The target is a response regulator from Chamaesiphon with a CheY-like receiver domain and a winged-helix DNA-binding domain.

Target sequence: MKKILIVEDSPSERDLITLYLKNNNYQVISTDNAEDGMELAANQQPDAIVTDITMEGINGFEFCRLLKAYPDTSQIPIIACTARDRDLDRFWGQKQGMDIYITKPYSEQELVTAIESIIK

Starting minibinder, 77 residues: QENLTEDDLEHIEALEKYLDELDDEEYDYEEDEEYLEFLYRAYVGDNPDLTPKAKKLVKEIIDKFRERRRRKKLRNQ

Structure prediction before any mutation:
């Protein structure tokens, strides 16, 4: 069973994403901040990470950069969630090694399709 | 004073393109100001990919854009 880490500060969105992924036979780990996300990524070794970009504290670009800097988390594929499809976010995300961008709001199928495309 | 690197120029070009597009669209002061503040923090703060010269230039670009938009908002009130 594949394991997905969710880093999302909205409780209702965290619950929705969790439901979507469990419906599709994923194990889900979730947190509301990137600092806990880094620890969970290292300790739980998820198969993919779904993260917001514009988080307070450590933002999604910083989070991705830090994950890629450590060997034990550098290979974990990252799906970025944005409130708006901005070329700047895509450019910056590519520089940090983010793999896929999805725009809020997204459907269950859009999320699952994105995850299936990057998990082996 | 150091020259801008190729990475610096790419980041600045991407930022300027975004600001040009934002200028052409209906400006949502709450959402767009929040994102510009995020960009300011992300570029000027802990961004190891940018040289100090690039960070200074980005700060100036964003500050000038925000001031121009502020003045436009006041005229339209």
């Amino acid at each position: 069973m594949k394991k997905i880490l969710i880093v999302e500060d909205s409780p209702s969105e965290r619950d929705l994403i969790t439901l979507y992924l469990k419906n599709n036979n994923y194990q889900v780990i979730s947190t509301d901040n990137a600092e806990d996300g880094m620890e969970l990524a290292a300790n739980q070794q998820p198969d993919a990470i779904v993260t917001d970009i514009t988080m307070e504290g450590i933002n999604g670009f910083e989070f991705c950069r830090l994950l890629k800097a450590y060997p034990d988390t550098s290979q974990i594929p990252i799906i970025a969630c944005t409130a708006r499809d901005r070329d700047l976010d895509r450019f910056w995300g590519q520089k940090q090694g983010m793999d896929i961008y999805i725009t809020k709001p997204y459907s269950e199928q859009e999320l699952v399709t994105a995850i299936e495309s990057i998990i082996k | 004073q150091e020259n801008l690197t190729e990475d610096d120029l790419e980041h600045i070009e991407a930022l300027e393109k975004y600001l040009d597009e934002l200028d052409d669209e209906e400006y949502d002061y709450e959402e767009d100001e929040e994102y510009l503040e995020f960009l300011y923090r992300a570029y000027v703060g802990d961004n190891p990919d940018l040289t100090p010269k690039a960070k200074k230039l980005v700060k100036e670009i964003i500050d000038k854009f925000r001031e121009r938009r502020r003045r436009k908002k006041l005229r339209n009130q």

All structures and binding outcomes described here were predicted in silico rather than measured.

## Step 1

The mutations Ala14Glu and Glu31Asp reduced predicted binding relative to the starting design, which remained the template. Ala14, in binder helix 1, had rested against target Phe91, while Glu31, in helix 2, had formed a salt bridge with target Arg86. The variant could not be placed confidently on the target, so its contacts were unknown. A carboxylate may be a poor partner for the Phe91 ring, and aspartate has less reach than glutamate, but the two effects could not be separated.

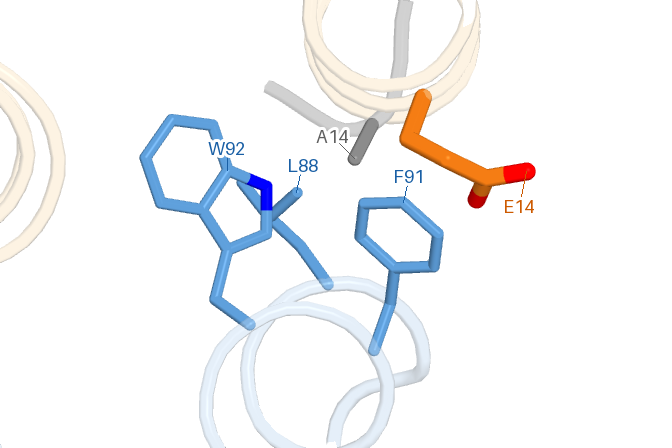
Ala14Glu, with the old side chain in gray, the new one in orange, and target Leu88, Phe91 and Trp92 in blue. The close-ups each come from a single predicted structure, whose polar contacts are dashed; the text follows the consensus of the predictions, so the two can differ.

## Step 2

A variant carrying Glu31Arg, Ala42Pro and Asp46Thr underperformed in silico and had no reliable binding mode. Glu31Arg put a positive charge where the binder had paired with target Arg86, which could cause repulsion. Ala42 had packed against target Trp92, and proline, lacking a backbone amide hydrogen, may have disturbed helix 2 there. The binder's loop residue Asp46 had only grazed target Glu62 and Arg65.

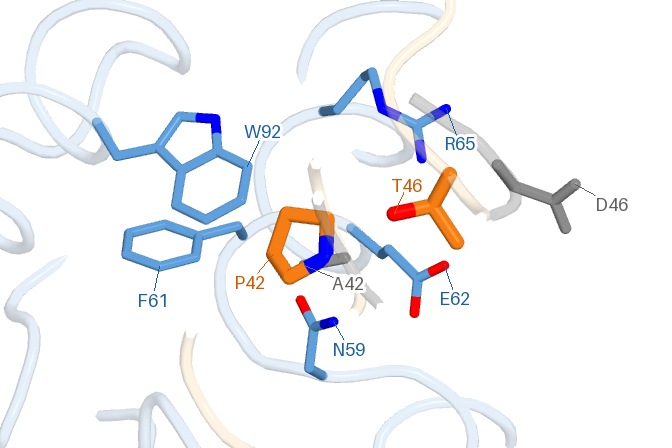
Ala42Pro and Asp46Thr overlaid on the template's pose, with target Asn59, Phe61, Glu62, Arg65 and Trp92.

## Step 3

His11Gln, Ala14Phe and Phe38Val together gave a poorer predicted binder, whose position on the target was uncertain. In helix 1, His11 had contacted target Phe91, Trp92 and Lys95, and Ala14 had shared the first of these. In helix 2, Phe38 had nestled among target Ile53, Thr54, Asn59 and Phe61. Valine was probably too short to fill that site, although losing the ring at position 11 or adding bulk at 14 could also have mattered.

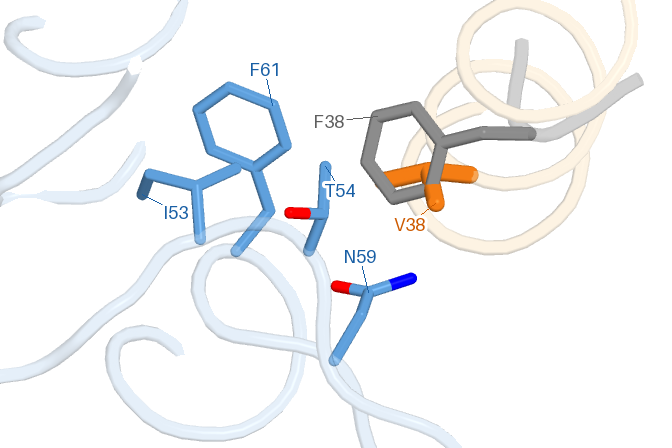
Phe38Val beside target Ile53, Thr54, Asn59 and Phe61.

## Step 4

The combination of Leu15Phe, Glu25Asn and Arg41Trp was predicted to be deleterious. Binder Leu15 had only brushed target Leu88, Arg41 had made marginal contact with target Met55 and Gly57, and the loop residue Glu25 had no stable partner. These slight contacts did not explain the result, and the variant yielded no trustworthy complex to inspect.

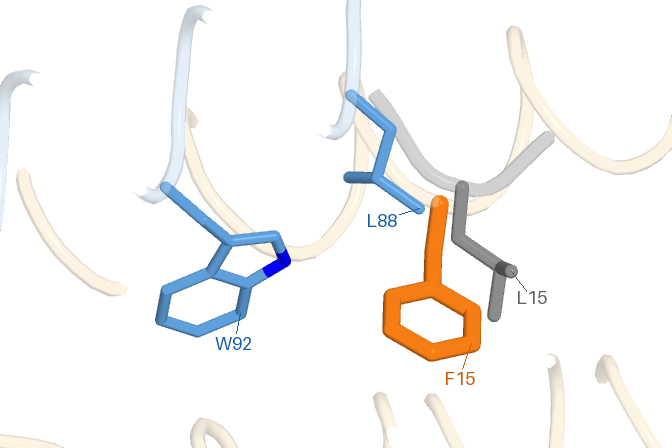
Leu15Phe near target Leu88 and Trp92.

## Step 5

With Glu31Tyr and Leu39Asn, both in helix 2, predicted binding was reduced and no clear docking arrangement emerged. Tyrosine removed the charge that had paired with target Arg86. Leu39 had lain against target Leu88 and Trp92, a hydrophobic surface that would offer few hydrogen bonds to an asparagine amide. Either loss could account for the decline.

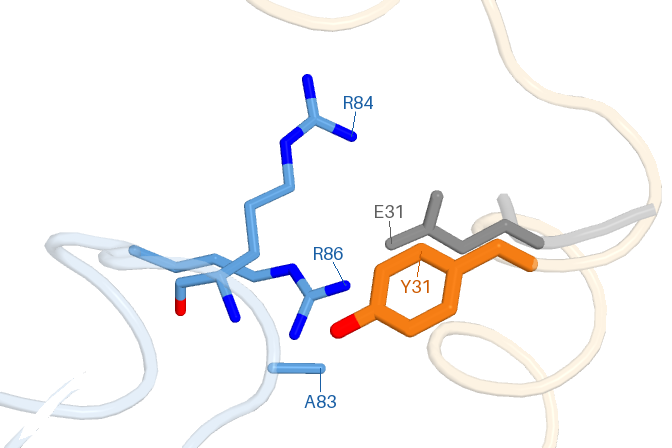
Glu31Tyr superimposed on the template's pose, with target Ala83, Arg84 and Arg86.

## Step 6

Glu25Ser and Phe38Gln produced a variant that underperformed the template in silico, with no dependable placement. Binder Glu25 had made no lasting target contact, so suspicion fell more on position 38. A flexible, polar glutamine would be a weak substitute for the flat ring that had packed against target Ile53 and Phe61, though this mutation was not tested alone.

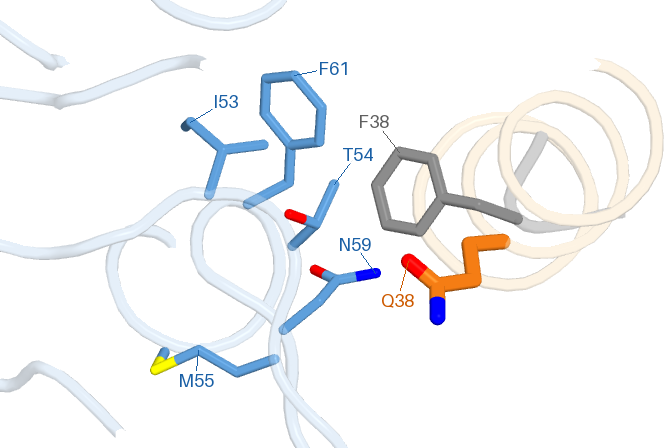
Phe38Gln among target Ile53, Thr54, Met55, Asn59 and Phe61.

## Step 7

Pairing Leu15Phe with Phe38Tyr also made a poorer predicted binder, and its contacts could not be assigned. Tyrosine kept the ring at binder position 38 but added a hydroxyl, which the site around target Ile53 and Phe61 might not accommodate. However, Leu15Phe, near target Leu88, had now appeared in two underperforming variants and could equally have been responsible.

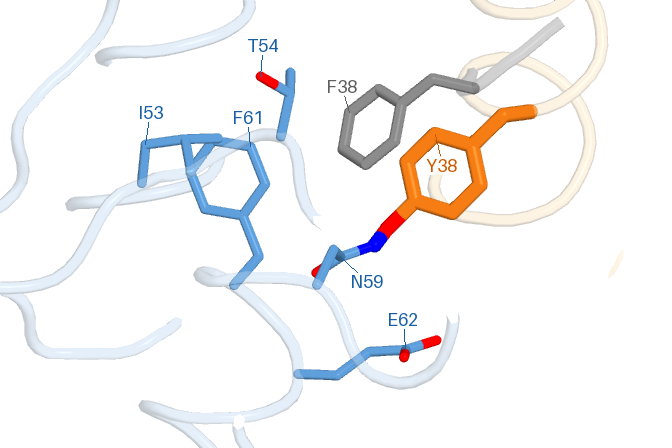
Phe38Tyr with target Ile53, Thr54, Asn59, Phe61 and Glu62.

## Step 8

Ala14Leu and Asn47Asp were jointly predicted to be deleterious, leaving the starting design as the template. Binder Ala14 had packed against target Phe91, and Asn47, in a loop, had lightly touched target Trp92. The new complex was too uncertain to interpret. Leucine ordinarily suits an aromatic neighbor, so this result, after those with glutamate and phenylalanine, suggested limited room at position 14.

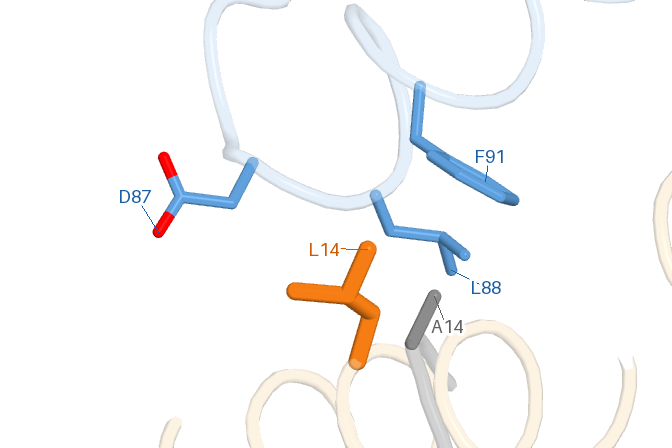
Ala14Leu next to target Asp87, Leu88 and Phe91.

## Step 9

Ala14Pro, Glu31Asp and Ala42Trp improved predicted binding, and all three entered the template. Where binder Ala42 had reached only target Trp92, the new tryptophan packed against target Phe61, Glu62, Trp92 and Gln96. Its broad indole ring thus spanned two aromatic residues, a plausible source of the gain, though not an isolated one.

The compact Pro14 kept the contact with target Phe91, and Asp31 formed a salt bridge with target Arg84 in place of Arg86. Glu31Asp had also been part of step 1, so it did not ensure a gain. Elsewhere, binder Asn47 settled against target Trp92, while Asp7 lost its salt bridge with target Lys95 and Glu10 its packing against target Phe91. Binder Glu21 was no longer close to the like charge of target Asp87.

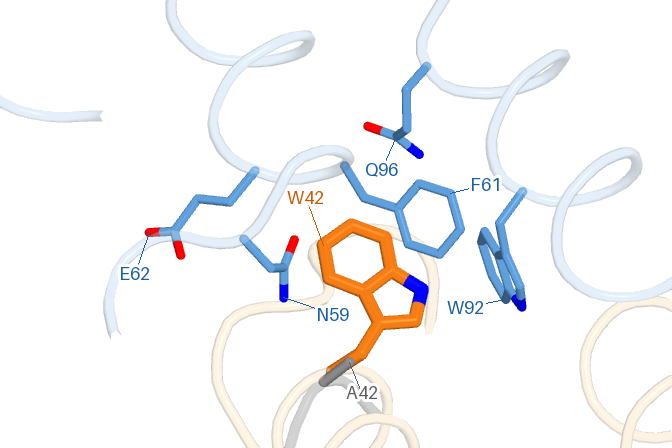
Ala42Trp with target Asn59, Phe61, Glu62, Trp92 and Gln96.

## Step 10

Adding His11Arg and Leu39Ile gave a better predicted binder, which became the template. Binder His11 had packed against target Phe91, Trp92 and Lys95, with a hydrogen bond to the lysine. Arg11 kept both aromatic contacts but lost that bond and brought its positive charge close to the lysine's. Arginine often lies favorably against aromatic rings, which may have offset this cost. Ile39 contacted target Leu88 as leucine had, and binder Glu10 regained its packing against target Phe91. Neither mutation could be credited alone.

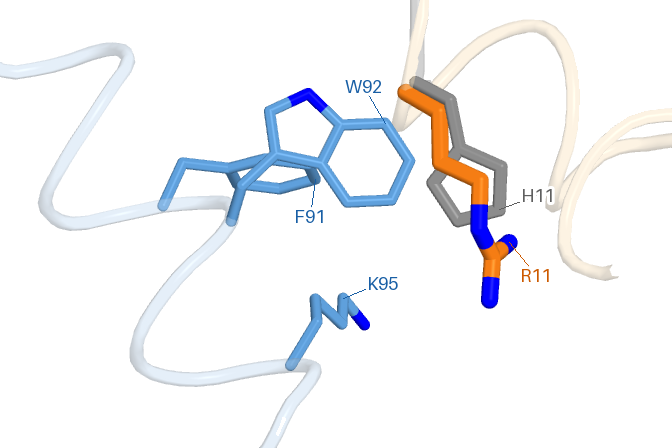
His11Arg beside target Phe91, Trp92 and Lys95.

## Step 11

Asp32Gln and Tyr35Asp sharply reduced predicted binding and left no credible bound arrangement. In helix 2, Asp32 had formed a salt bridge with target Arg84, which neutral glutamine could not reproduce. Tyr35 had packed against target Thr54, Arg86 and Asp89 and hydrogen-bonded to the last. Aspartate removed both the ring and the hydroxyl, and it may also have been repelled by target Asp89.

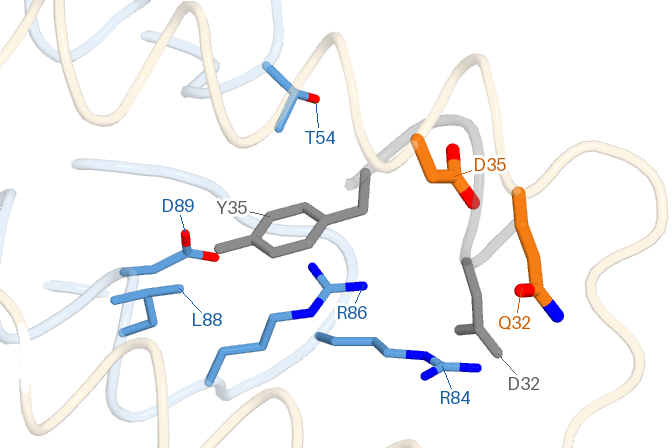
Tyr35Asp and Asp32Gln overlaid on the template's pose, with target Thr54, Arg84, Arg86, Leu88 and Asp89.

## Step 12

A variant carrying Asp23Glu and Tyr40Lys outperformed the template in silico and replaced it. Neither position 23, in helix 1, nor position 40, in helix 2, had a consistent target contact before or after. Elsewhere, binder Tyr18 gained packing against target Arg86, Glu21 again approached the like charge of target Asp87, and Asp49 lost a hydrogen bond to target Gln96. This mixed picture did not explain the gain, which may have arisen indirectly through the binder's own conformation.

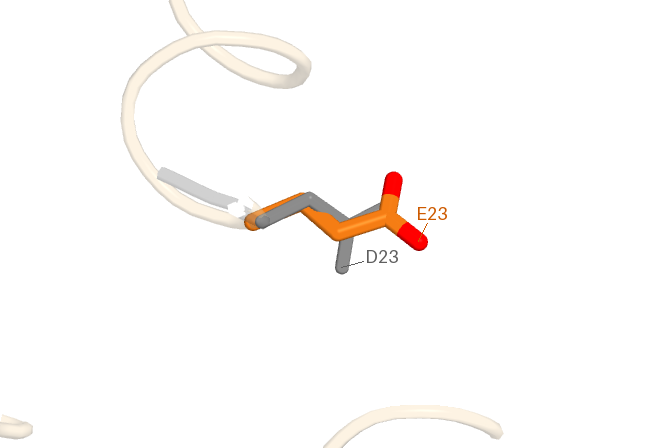
Asp23Glu, with no target residue near enough to be drawn.

## Step 13

Asp31Glu, Ile39Leu and Trp42Leu were together predicted to be strongly deleterious. The first two restored starting residues and preserved the template's contacts, a salt bridge with target Arg84 and packing against target Leu88. Binder Leu42 still touched target Phe61 and Trp92 but no longer reached Glu62 or Gln96. Binder Asp49 recovered its hydrogen bond to target Gln96, and Glu21 moved away from target Asp87, yet neither change compensated. The smaller footprint at position 42 was the likeliest cause.

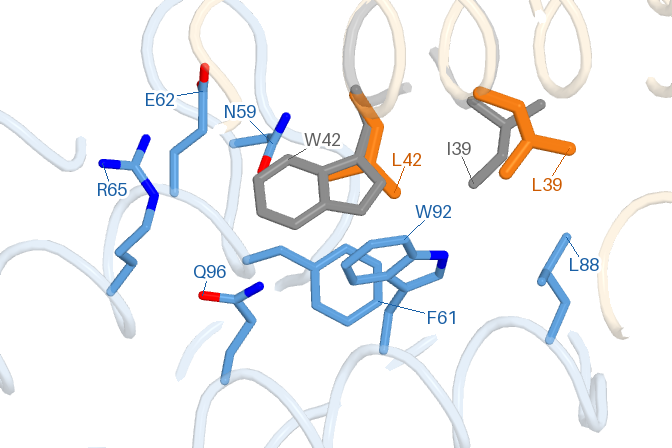
Trp42Leu and Ile39Leu with target Phe61, Glu62, Leu88, Trp92, Gln96 and their neighbors.

## Step 14

Arg11Asn and Arg41Glu made a much poorer predicted binder that could not be positioned reliably. Asparagine was probably too short to cover target Phe91 and Trp92 as Arg11 had, even though it removed the like charge near target Lys95. Binder Arg41 had only skimmed target Gly57, but reversing its charge in an already acidic binder could have affected the fold or longer-range electrostatics.

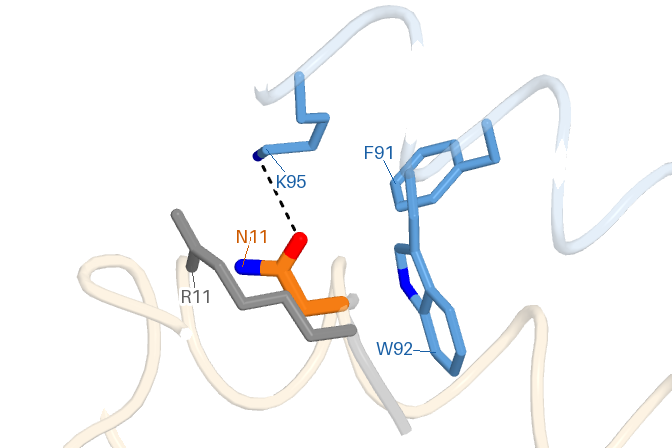
Arg11Asn near target Phe91, Trp92 and Lys95.

## Step 15

With Pro14Ile, Tyr35Phe and Pro48Glu, predicted binding was greatly reduced, and the binding mode was unresolved. Binder Pro14 had rested on target Phe91, and the loop residue Pro48 on target Trp92, so the mutations brought bulk to one aromatic contact and charge to the other. Phenylalanine at position 35 kept the ring but lacked the hydroxyl that had bonded to target Asp89. Any of the three could have contributed.

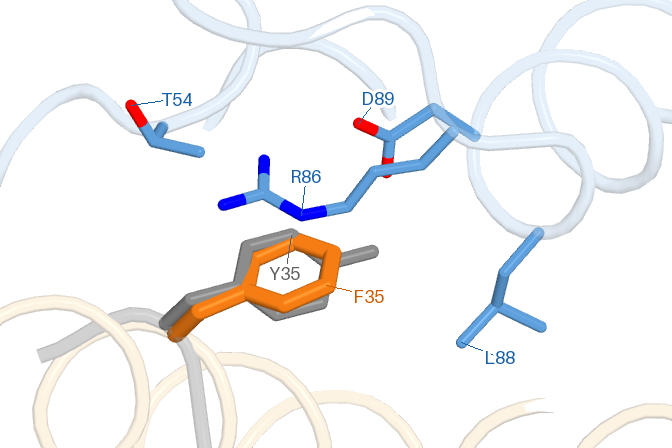
Tyr35Phe superimposed on the template's pose, with target Thr54, Arg86, Leu88 and Asp89.

## Step 16

The Trp42Leu and Asn47Asp variant underperformed in silico by a wide margin. Leu42 again retained target Phe61 and Trp92 while giving up Glu62 and Gln96. In the template, binder Asn47 had packed against target Arg65 and made a backbone hydrogen bond to it. Asp47 held no steady contact, although its charge might have seemed suited to arginine. Binder Tyr35 also lost its packing against target Thr54, so the losses extended beyond the mutated sites.

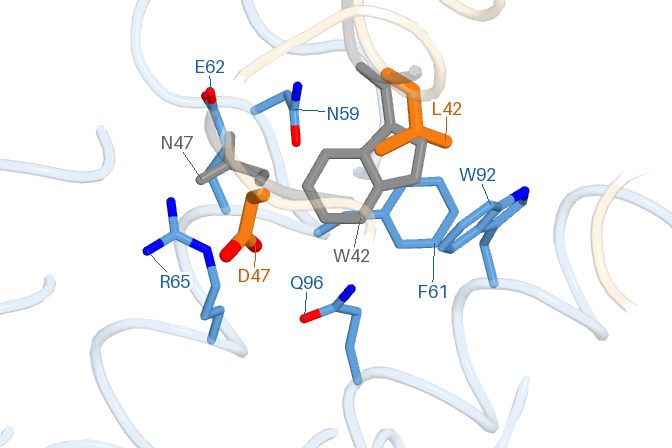
Trp42Leu and Asn47Asp with target Asn59, Phe61, Glu62, Arg65, Trp92 and Gln96.

## Step 17

Combining Arg11Gln with Trp42Leu was predicted to be highly deleterious. Gln11 avoided the like charge of target Lys95 and kept target Phe91 but lost Trp92, while Leu42 once more covered only target Phe61 and Trp92. Binder Asp49 gained packing and a salt bridge with target Lys95, as Glu10 lost its own bridge to that lysine and Tyr35 lost contact with target Thr54. Three much poorer predicted binders now shared Trp42Leu, strengthening the inference that this position needed the reach of tryptophan as well as hydrophobicity.

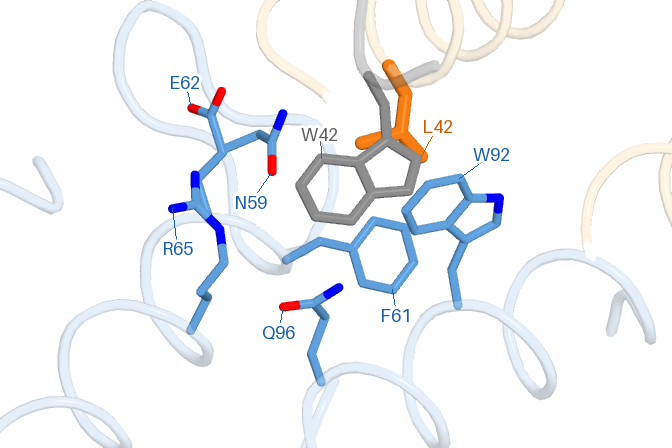
Trp42Leu among target Asn59, Phe61, Glu62, Arg65, Trp92 and Gln96.

## Step 18

Arg11Trp and Tyr35Leu gave a far poorer predicted binder with no well-defined complex. Although binder Arg11 had faced target Phe91 and Trp92, a rigid indole may not have fitted where a flexible chain did. Leucine at position 35 could offer neither tyrosine's flat surface to target Thr54 and Arg86 nor its hydrogen bond to target Asp89.

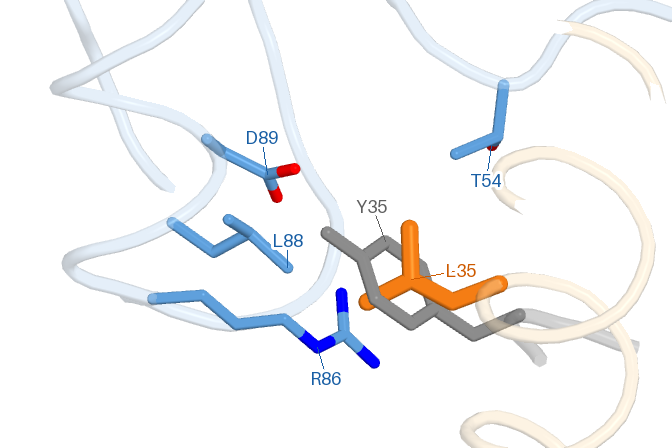
Tyr35Leu overlaid on the template's pose, with target Thr54, Arg86, Leu88 and Asp89.

## Step 19

Tyr18Trp, Tyr35Phe and Ile39Leu reduced predicted binding severely, and the variant's contacts could not be established. In helix 1, Tyr18 had packed against target Arg86 and Leu88, the latter shared with binder Ile39. Leucine had made that same contact in earlier templates, making it a less likely culprit. Every variant lacking Tyr35 had fared badly, consistent with a need for its hydrogen bond to target Asp89, although the larger ring at position 18 may also have interfered.

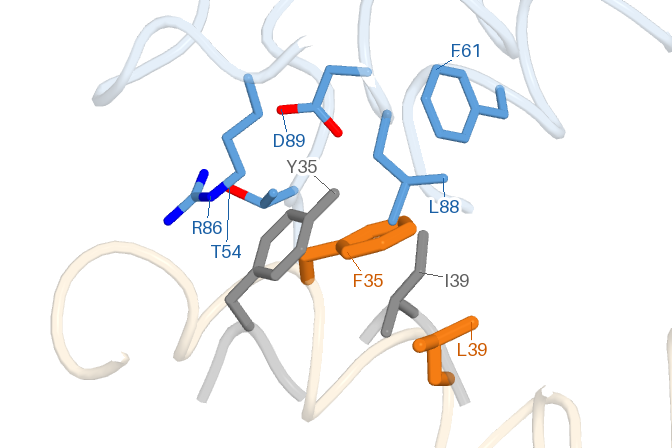
Tyr35Phe and Ile39Leu superimposed on the template's pose, with target Thr54, Phe61, Arg86, Leu88 and Asp89.

## The final design

The best design was the template from step 12, a far better predicted binder than the start, with a confidently modelled interface. It carried His11Arg, Ala14Pro, Asp23Glu, Glu31Asp, Leu39Ile, Tyr40Lys and Ala42Trp.

Final sequence: QENLTEDDLERIEPLEKYLDELEDEEYDYEDDEEYLEFIKRWYVGDNPDLTPKAKKLVKEIIDKFRERRRRKKLRNQ

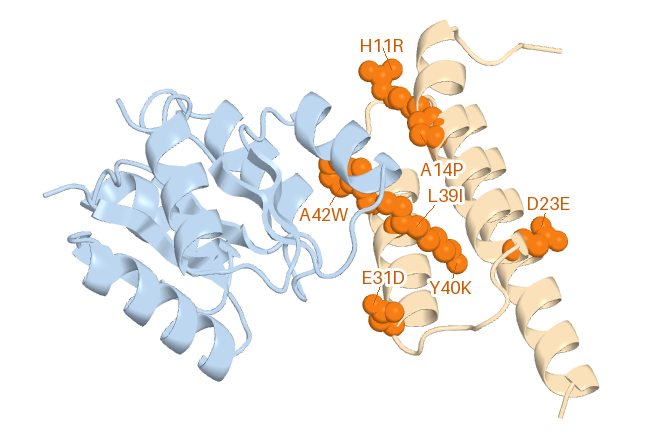
The final complex, with the target in pale blue, the binder in pale orange and the side chains that differ from the start as orange spheres.

## What the predictions favor

Because mutations always came in groups, the preferences at single positions are inferences. Above all, the predictions favor three aromatic residues on binder helix 2. Tyr35 supplies a ring and a hydrogen bond to target Asp89, Phe38 fills the site formed by target Ile53, Thr54, Asn59 and Phe61, and Trp42 spans target Phe61, Glu62, Trp92 and Gln96. Beside them, they favor an aliphatic residue such as Ile39 against target Leu88, and acidic residues at 31 and 32 facing target Arg84, which the binder's Glu25 and Tyr29 also engaged in the final model.

On helix 1, the favored arrangement has Arg11 across target Phe91 and Trp92, a compact residue at 14, Glu10 paired with target Lys95, and Tyr18 against target Arg86 and Leu88. In the loop after helix 2, binder Asn47 and Asp49 hold target Arg65, while Pro48 rests on target Trp92.

The predictions argue against replacing any of the three central aromatics, even with a close relative. They also disfavor bulky residues at 14, a polar residue at 39, aspartate at 47, amides or tryptophan at 11, and loss of the negative charge at 31 or 32.